Design review: a nanobody against a Portibacter LytTR-type domain

The site posed a problem of mixed chemistry. A helix presented nonpolar side chains among charged and polar ones, beside a loop and a short strand. A binder had to cover the greasy surface while replacing the hydrogen bonds to water that nearby polar groups would lose. The target was an HTH LytTR-type domain-containing protein from Portibacter, possibly one domain of it, and the binder was a 112-residue nanobody. All structures and binding effects described here came from computer prediction, not from experiment.

Target sequence: MYSFVAFCITQNQDMKIINPLIRKEGEINLMTASKAKIKLISSNKIHIIHKADILYLSADSNYCKVVLKSGKKILCSQTLKSVQEKLKSPHFFRCHQSYVFNMNYLESVCSTMSELHLIDGTIVPISRSNRAELKSLLKIWFD

Starting nanobody: EVQLVESGGGLVQAGGSLRLSCVASGISLSYNVLAWYRQPPGNERDWVATILYDKTDYADSVKGRFTVSRDNAKNTLYLQMNSLEPEDTATYYCWDRTNLIWGQGTLVTVSS

Numbering ran sequentially along each chain, without an antibody scheme. At the start, the binder's framework residues Tyr37 and Trp47 lay against the target helix around Glu133, CDR2 covered target Ile140, and CDR3 reached target Phe92, Phe93 and Gln84. Each step mutated the baseline, meaning the best design up to that point. Mutated residues always belonged to the binder.

Step 1. Tyrosine 31 went to aspartate, leucine 52 to histidine, threonine 56 to phenylalanine and arginine 97 to glutamine. On the target, Tyr31 had grazed Glu27, Leu52 had packed against Ile140, and Thr56 had lacked a steady partner. Arg97 had formed a salt bridge with Glu133, hydrogen-bonded to the Phe92 backbone and touched Phe93 and Leu137. In the prediction, these mutations appeared to boost binding, and all were carried forward. The pose shifted: His52 now lay against target Trp141, while Asp31 and Phe56 brushed Pro90 and Ile140, respectively. Gln97 kept the Phe92 bond and Phe93 contact without the salt bridge. Binder Val33 gained contact with Leu137, and Thr98 with Ser89. The new seating may have helped, but no single mutation could be credited.

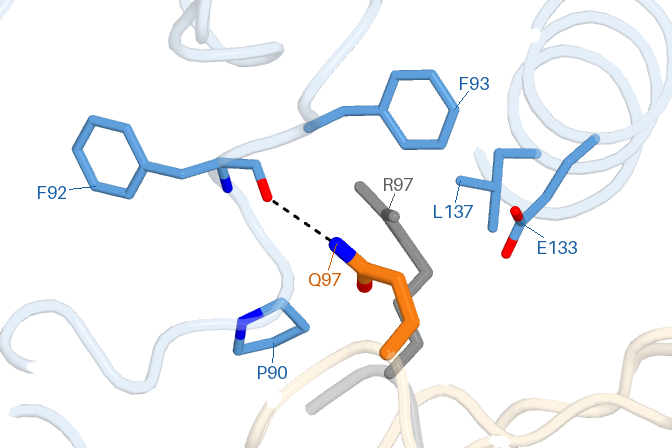
Arginine 97 to glutamine near target Phe92, Phe93 and Glu133, with the old side chain gray, the new one orange and target residues blue. In every panel, a dashed line is a polar contact in that particular model; some don't hold up in repeat predictions, and the text doesn't count them.

Step 2. Valine 33 went to arginine, phenylalanine 56 to leucine, aspartate 57 to asparagine and leucine 100 to arginine. Val33 had rested on target Pro90 and Leu137, Phe56 had skimmed Ile140, and Leu100 had lain against Gln84 and Glu85. Asp57 had touched target Ser136 and Ile140 and formed a salt bridge with Lys139. Following these mutations, the modelled complex was far less stable. No reliable binding arrangement emerged. Removing the charge opposite Lys139 and placing a bulky cation on a nonpolar patch were both plausible causes.

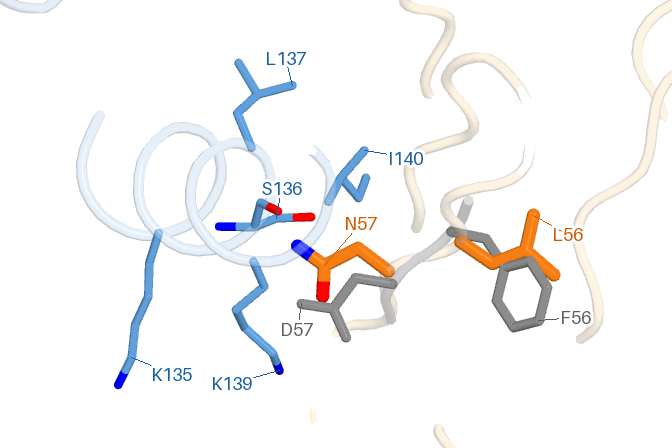
Aspartate 57 to asparagine and phenylalanine 56 to leucine, overlaid on the baseline pose near target Ser136, Lys139 and Ile140.

Step 3. Aspartate 57 went to glycine and leucine 100 to serine, replacing the partner of target Lys139 and the side chain resting on target Gln84 and Glu85. With this pair, predicted binding weakened sharply. The model could not place the nanobody with confidence. Glycine offered no charge and serine little packing surface, so either or both may have removed an anchor.

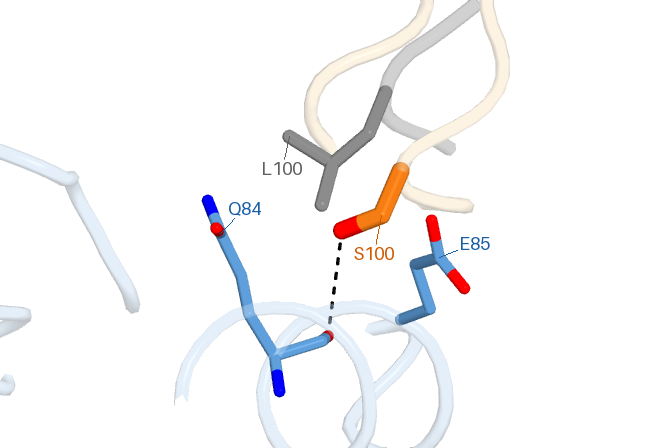
Leucine 100 to serine beside target Gln84 and Glu85.

Step 4. Aspartate 57 went to alanine, again with leucine 100 to serine, affecting the same contacts at target Lys139, Gln84 and Glu85. The prediction flagged a possible large affinity loss. The pose was again uncertain. Since alanine did no evident good, glycine's flexibility was unlikely to be the whole explanation for step 3, though the two positions remained confounded.

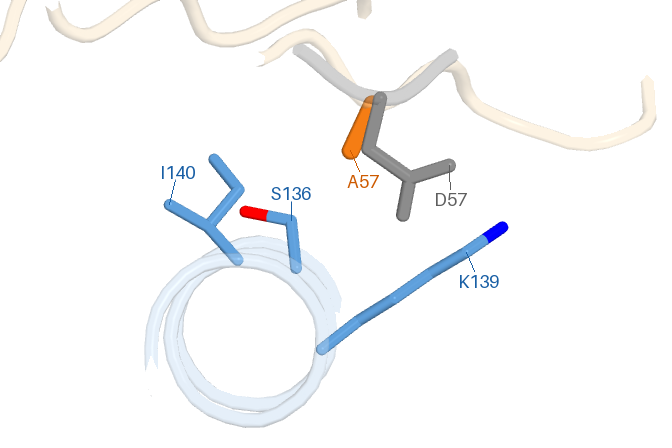
Aspartate 57 to alanine near target Ser136, Lys139 and Ile140.

Step 5. Aspartate 31 went to glutamate and threonine 50 to isoleucine. Asp31 had only brushed target Pro90, and Thr50 in CDR2 had packed against Ile140. The predicted binding outcome, relative to the baseline, was a gain, and both mutations were kept. Glu31 stayed peripheral, while Ile50 touched target Leu137 as well as Ile140. Wider nonpolar coverage may have helped in this setting, although it was not tested apart from the glutamate.

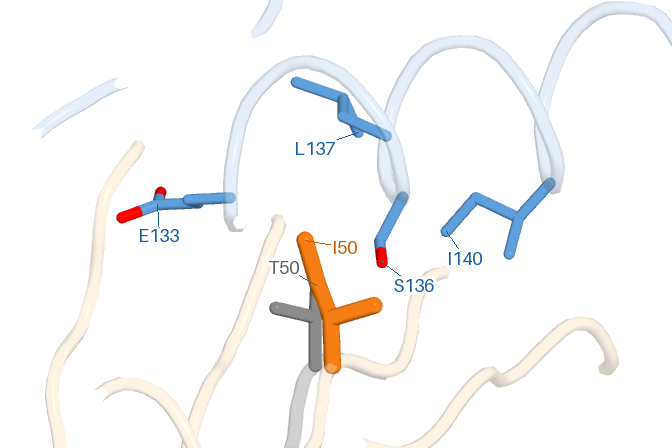
Threonine 50 to isoleucine near target Leu137 and Ile140.

Step 6. Valine 33 went to asparagine and isoleucine 50 back to threonine. Val33 in CDR1 had covered target Pro90 and Leu137, and Ile50 had covered Leu137 and Ile140. The computed result was tighter binding, and this design became the baseline. Asn33 retained valine's contacts, reached target Trp141, and hydrogen-bonded to both Trp141 and the Pro90 backbone. Thr50 kept its packing and bonded to target Ser136. Binder His52 gave up a hydrogen bond to Trp141, while Asp57 gained contact with Ile140. An amide can both donate and accept hydrogen bonds, which probably suited asparagine to linking the target's loop and helix.

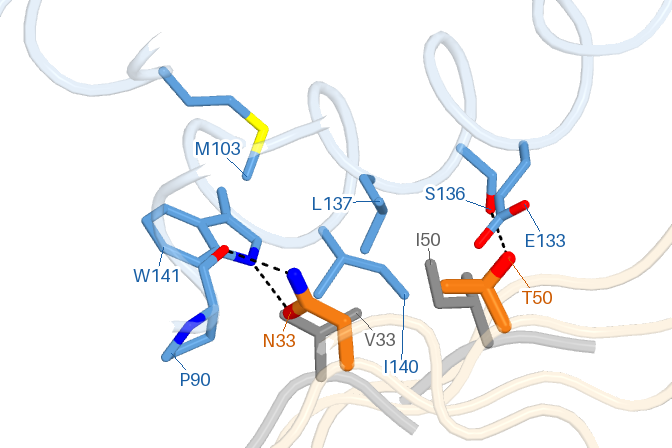
Valine 33 to asparagine and isoleucine 50 to threonine among target Pro90, Ser136, Leu137, Ile140 and Trp141.

Step 7. Glutamate 31 went to asparagine, threonine 50 to valine, aspartate 57 to glutamate and asparagine 99 to lysine. Glu31 and Asn99 had skimmed target Pro90 and Lys88, respectively. Thr50 and Asp57 had each bonded to target Ser136, and Asp57 had paired with Lys139. According to the model, the set appeared to compromise binding severely. It yielded no dependable pose. The longer acid may have fitted poorly, or the new lysine may have repelled target Lys88.

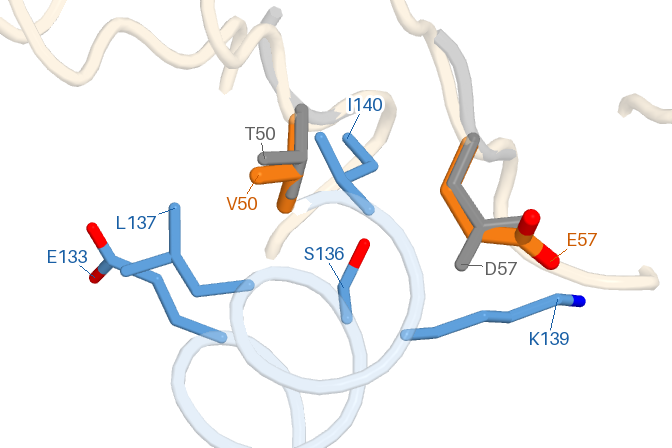
Aspartate 57 to glutamate and threonine 50 to valine, overlaid on the baseline pose near target Ser136, Lys139 and Ile140.

Step 8. Glutamate 31 went to isoleucine, threonine 50 to arginine, aspartate 57 to phenylalanine and threonine 98 to valine. Glu31 had grazed target Pro90, Thr50 and Asp57 had gripped the helix around Ser136, and Thr98 had lain along the loop from Lys88 to Pro90. After these mutations, the predicted complex was much less stable. Its geometry was unresolved. Large side chains at 50 and 57 may have crowded the helix, and phenylalanine could not form the salt bridge.

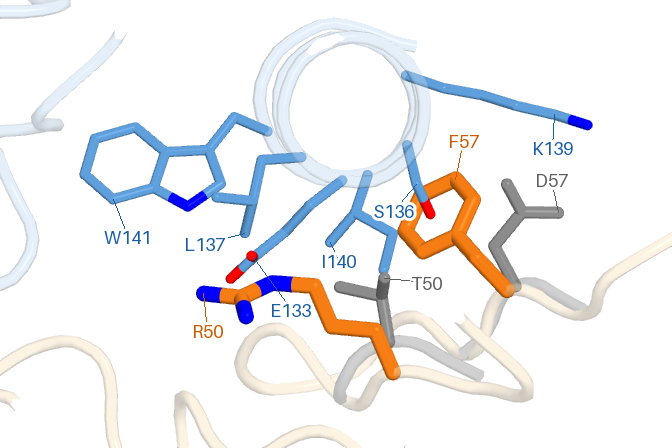
Aspartate 57 to phenylalanine and threonine 50 to arginine, overlaid on the baseline pose near target Ser136, Leu137, Lys139 and Ile140.

Step 9. Lysine 55 went to arginine and aspartate 57 to histidine. Lys55 had touched target Ile140 and bonded to its backbone, while Asp57 had engaged Ser136 and Lys139. With these mutations, modelled binding weakened greatly. No trustworthy pose was found. Arginine preserved the charge at 55, so the loss of the acid at 57 was the likelier cause.

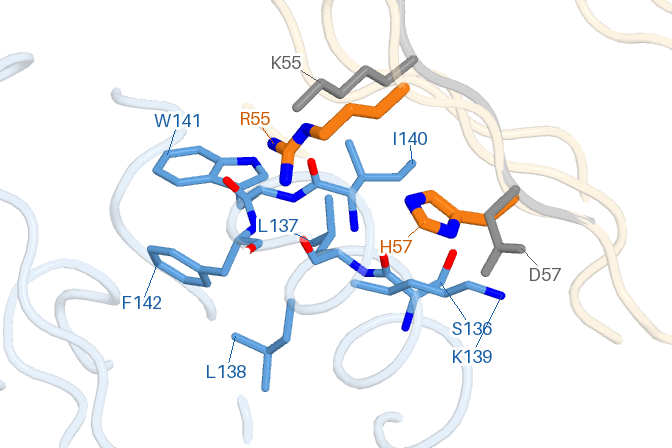
Lysine 55 to arginine and aspartate 57 to histidine, overlaid on the baseline pose near target Lys139 and Ile140.

Step 10. Serine 30 went to aspartate and histidine 52 to leucine. Ser30 had made no lasting contact, and His52 had rested on target Ile140 and Trp141. The model flagged a possible loss of affinity, and a large one. Asp30 found no partner, and Leu52 touched the same residues as histidine. However, binder Asn33 lost its bond to Trp141, and Thr50 lost its Ser136 bond and Leu137 contact. This suggested that histidine helped position its neighbours, although an effect of the added charge could not be excluded.

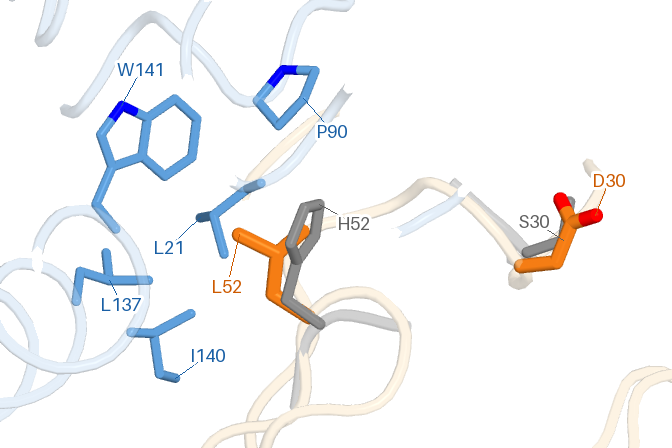
Histidine 52 to leucine and serine 30 to aspartate, with the old binder overlaid on the new pose, near target Pro90, Ile140 and Trp141.

Step 11. Aspartate 57 went to glutamate and threonine 98 to proline. Asp57 had bonded to target Ser136 and Lys139, and Thr98 had touched Lys88, Ser89 and Pro90. Against the baseline, the computed outcome was a heavy loss of binding. Glu57 still lay on the helix but formed neither the hydrogen bond nor the salt bridge. Pro98 no longer reached Lys88, and binder Asn33 lost its Trp141 bond. The right charge at 57 seemed insufficient without the right length, though proline may also have distorted CDR3.

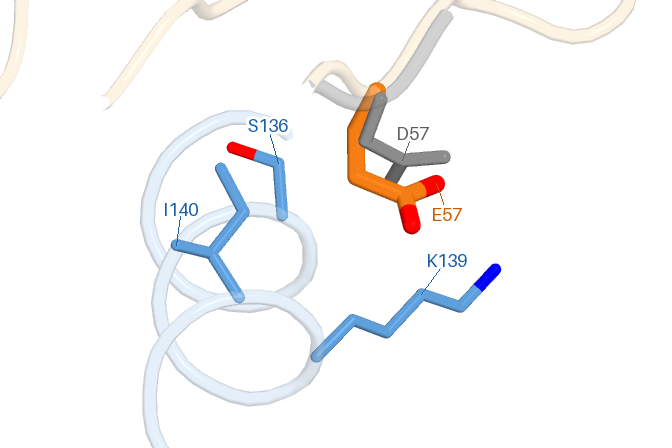
Aspartate 57 to glutamate beside target Ser136, Lys139 and Ile140.

Step 12. Lysine 55 and aspartate 57 both went to tyrosine. They had bonded to the target's Ile140 backbone and to Ser136 and Lys139, respectively. The calculation gave far weaker binding. The nanobody had no convincing placement. Bulky neutral rings were probably poor substitutes for charged groups at this end of the helix.

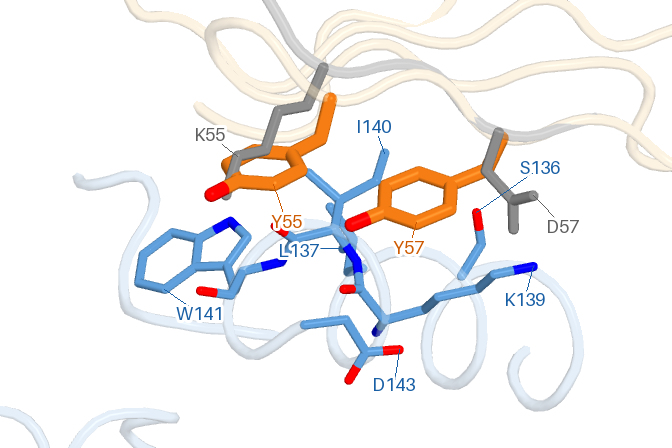
Lysine 55 and aspartate 57 to tyrosine, overlaid on the baseline pose near target Lys139, Ile140 and Trp141.

Step 13. Asparagine 33 went to valine and histidine 52 to leucine, both their starting identities. Asn33 had bonded to the target's Pro90 backbone and Trp141, and His52 had covered Ile140 and Trp141. In the prediction, the pair appeared to compromise binding badly. Val33 packed on Pro90 and Leu137 without hydrogen bonds, and Leu52 kept histidine's contacts. Binder Thr50 again lost Ser136 bonding and Leu137 packing, and Asp57 left Ile140. The recurring disturbance at 50 pointed to Leu52, with the missing amide probably adding to the cost.

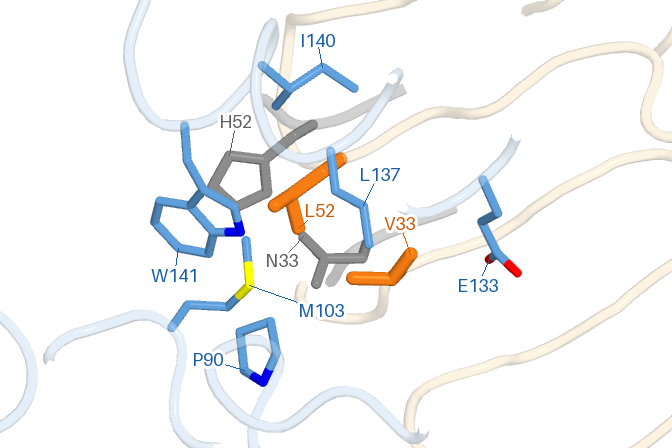
Asparagine 33 to valine and histidine 52 to leucine near target Pro90, Leu137, Ile140 and Trp141.

Step 14. Glutamate 31 went to glycine and threonine 50 to valine. Glu31 had brushed target Pro90, while Thr50 had bonded to Ser136 and touched Leu137 and Ile140. Following these mutations, the modelled complex was about equally stable, and the baseline stood. Gly31 remained marginal, and Val50 packed against target Glu133, Ser136 and Ile140. Binder Lys55 lost its backbone bond to Ile140, and Asp57 its contact there. The hydroxyl at 50 thus seemed dispensable, making valine an unlikely sole cause of the step 7 result.

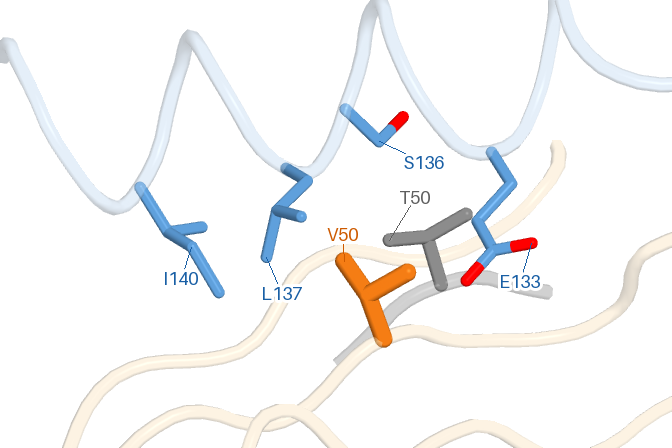
Threonine 50 to valine near target Glu133, Ser136, Leu137 and Ile140.

Step 15. Glutamate 31 went to aspartate and threonine 50 to serine. As before, Glu31 had skimmed target Pro90, and Thr50 had engaged Ser136, Leu137 and Ile140. With this pair, predicted binding improved, and both mutations were carried forward. Asp31 still only grazed Pro90, and Ser50 kept just the Ser136 hydrogen bond. Binder Lys55 lost its bond to the Ile140 backbone. Asp57 lost its Ser136 bond and its packing on Lys139, but kept the salt bridge. These contacts did not explain the gain.

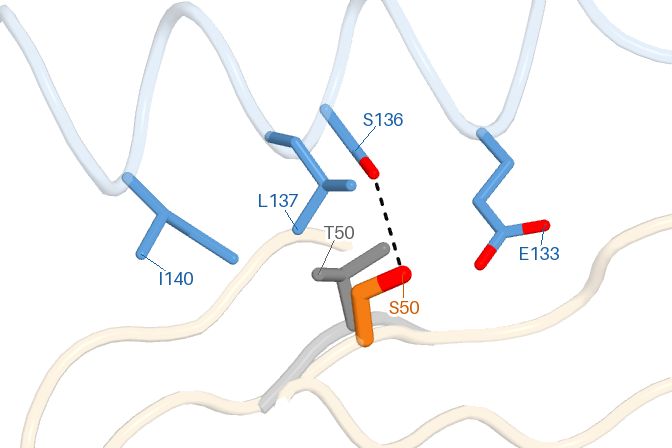
Threonine 50 to serine near target Ser136, Leu137 and Ile140.

Step 16. Histidine 52 went to leucine and leucine 100 to glycine. His52 had lain on target Ile140 and Trp141, and Leu100 on Gln84 and Glu85. The prediction flagged a possible steep drop in affinity. The pose shifted, taking Leu52 off Trp141 and onto Ser136, Leu137 and Ile140, while Gly100 only skimmed target Lys81 and Gln84. Binder Tyr53 took over the Pro90 backbone bond and the Pro90 and Leu137 packing from Asn33. Altering both ends of the interface probably let the nanobody slip.

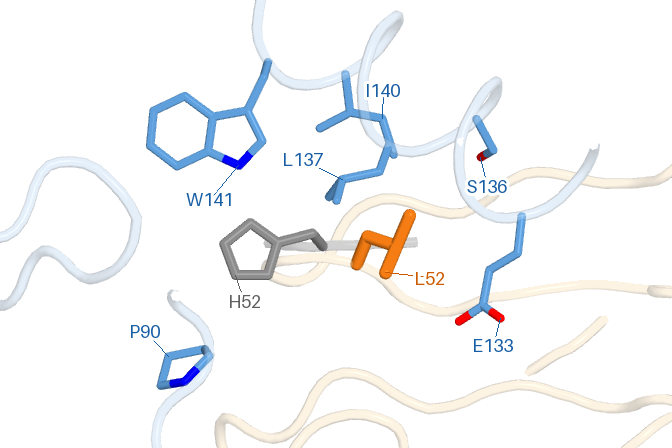
Histidine 52 to leucine near target Ser136, Leu137, Ile140 and Trp141.

The best design overall came from step 15. It had a confidently modelled interface and far better predicted binding than the start. Its mutations were tyrosine 31 to aspartate, valine 33 to asparagine, threonine 50 to serine, leucine 52 to histidine, threonine 56 to phenylalanine and arginine 97 to glutamine.

Final nanobody: EVQLVESGGGLVQAGGSLRLSCVASGISLSDNNLAWYRQPPGNERDWVASIHYDKFDYADSVKGRFTVSRDNAKNTLYLQMNSLEPEDTATYYCWDQTNLIWGQGTLVTVSS

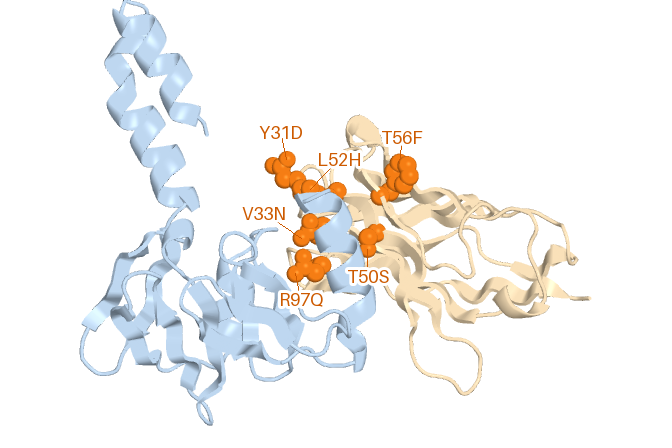
The whole final complex, with the target pale blue, the binder pale orange and side chains differing from the start as orange spheres.

The predictions favored compact polar side chains placed around the target's nonpolar patch: asparagine at binder position 33 to link the Pro90 backbone and Trp141, histidine at 52 against Ile140 and Trp141, and aspartate at 57 opposite Lys139. Position 50 accepted several small or branched residues, with serine in the best design, and position 31 seemed permissive. In CDR3, the favored design used Gln97 at the target's Phe92 backbone, Thr98 along the Lys88 to Pro90 loop, and Leu100 against Gln84 and Glu85. Binder Tyr37 and Trp95 bonded to target Glu133, and Trp47 covered the adjacent helix, but these were never varied.

The predictions argued against replacing Asp57, even with glutamate, replacing Leu100, returning 52 to leucine, or putting arginine at 33 or 50. Every variant carrying one of these changes had much weaker predicted binding, although each change always came with other mutations, so its individual cost remained an inference.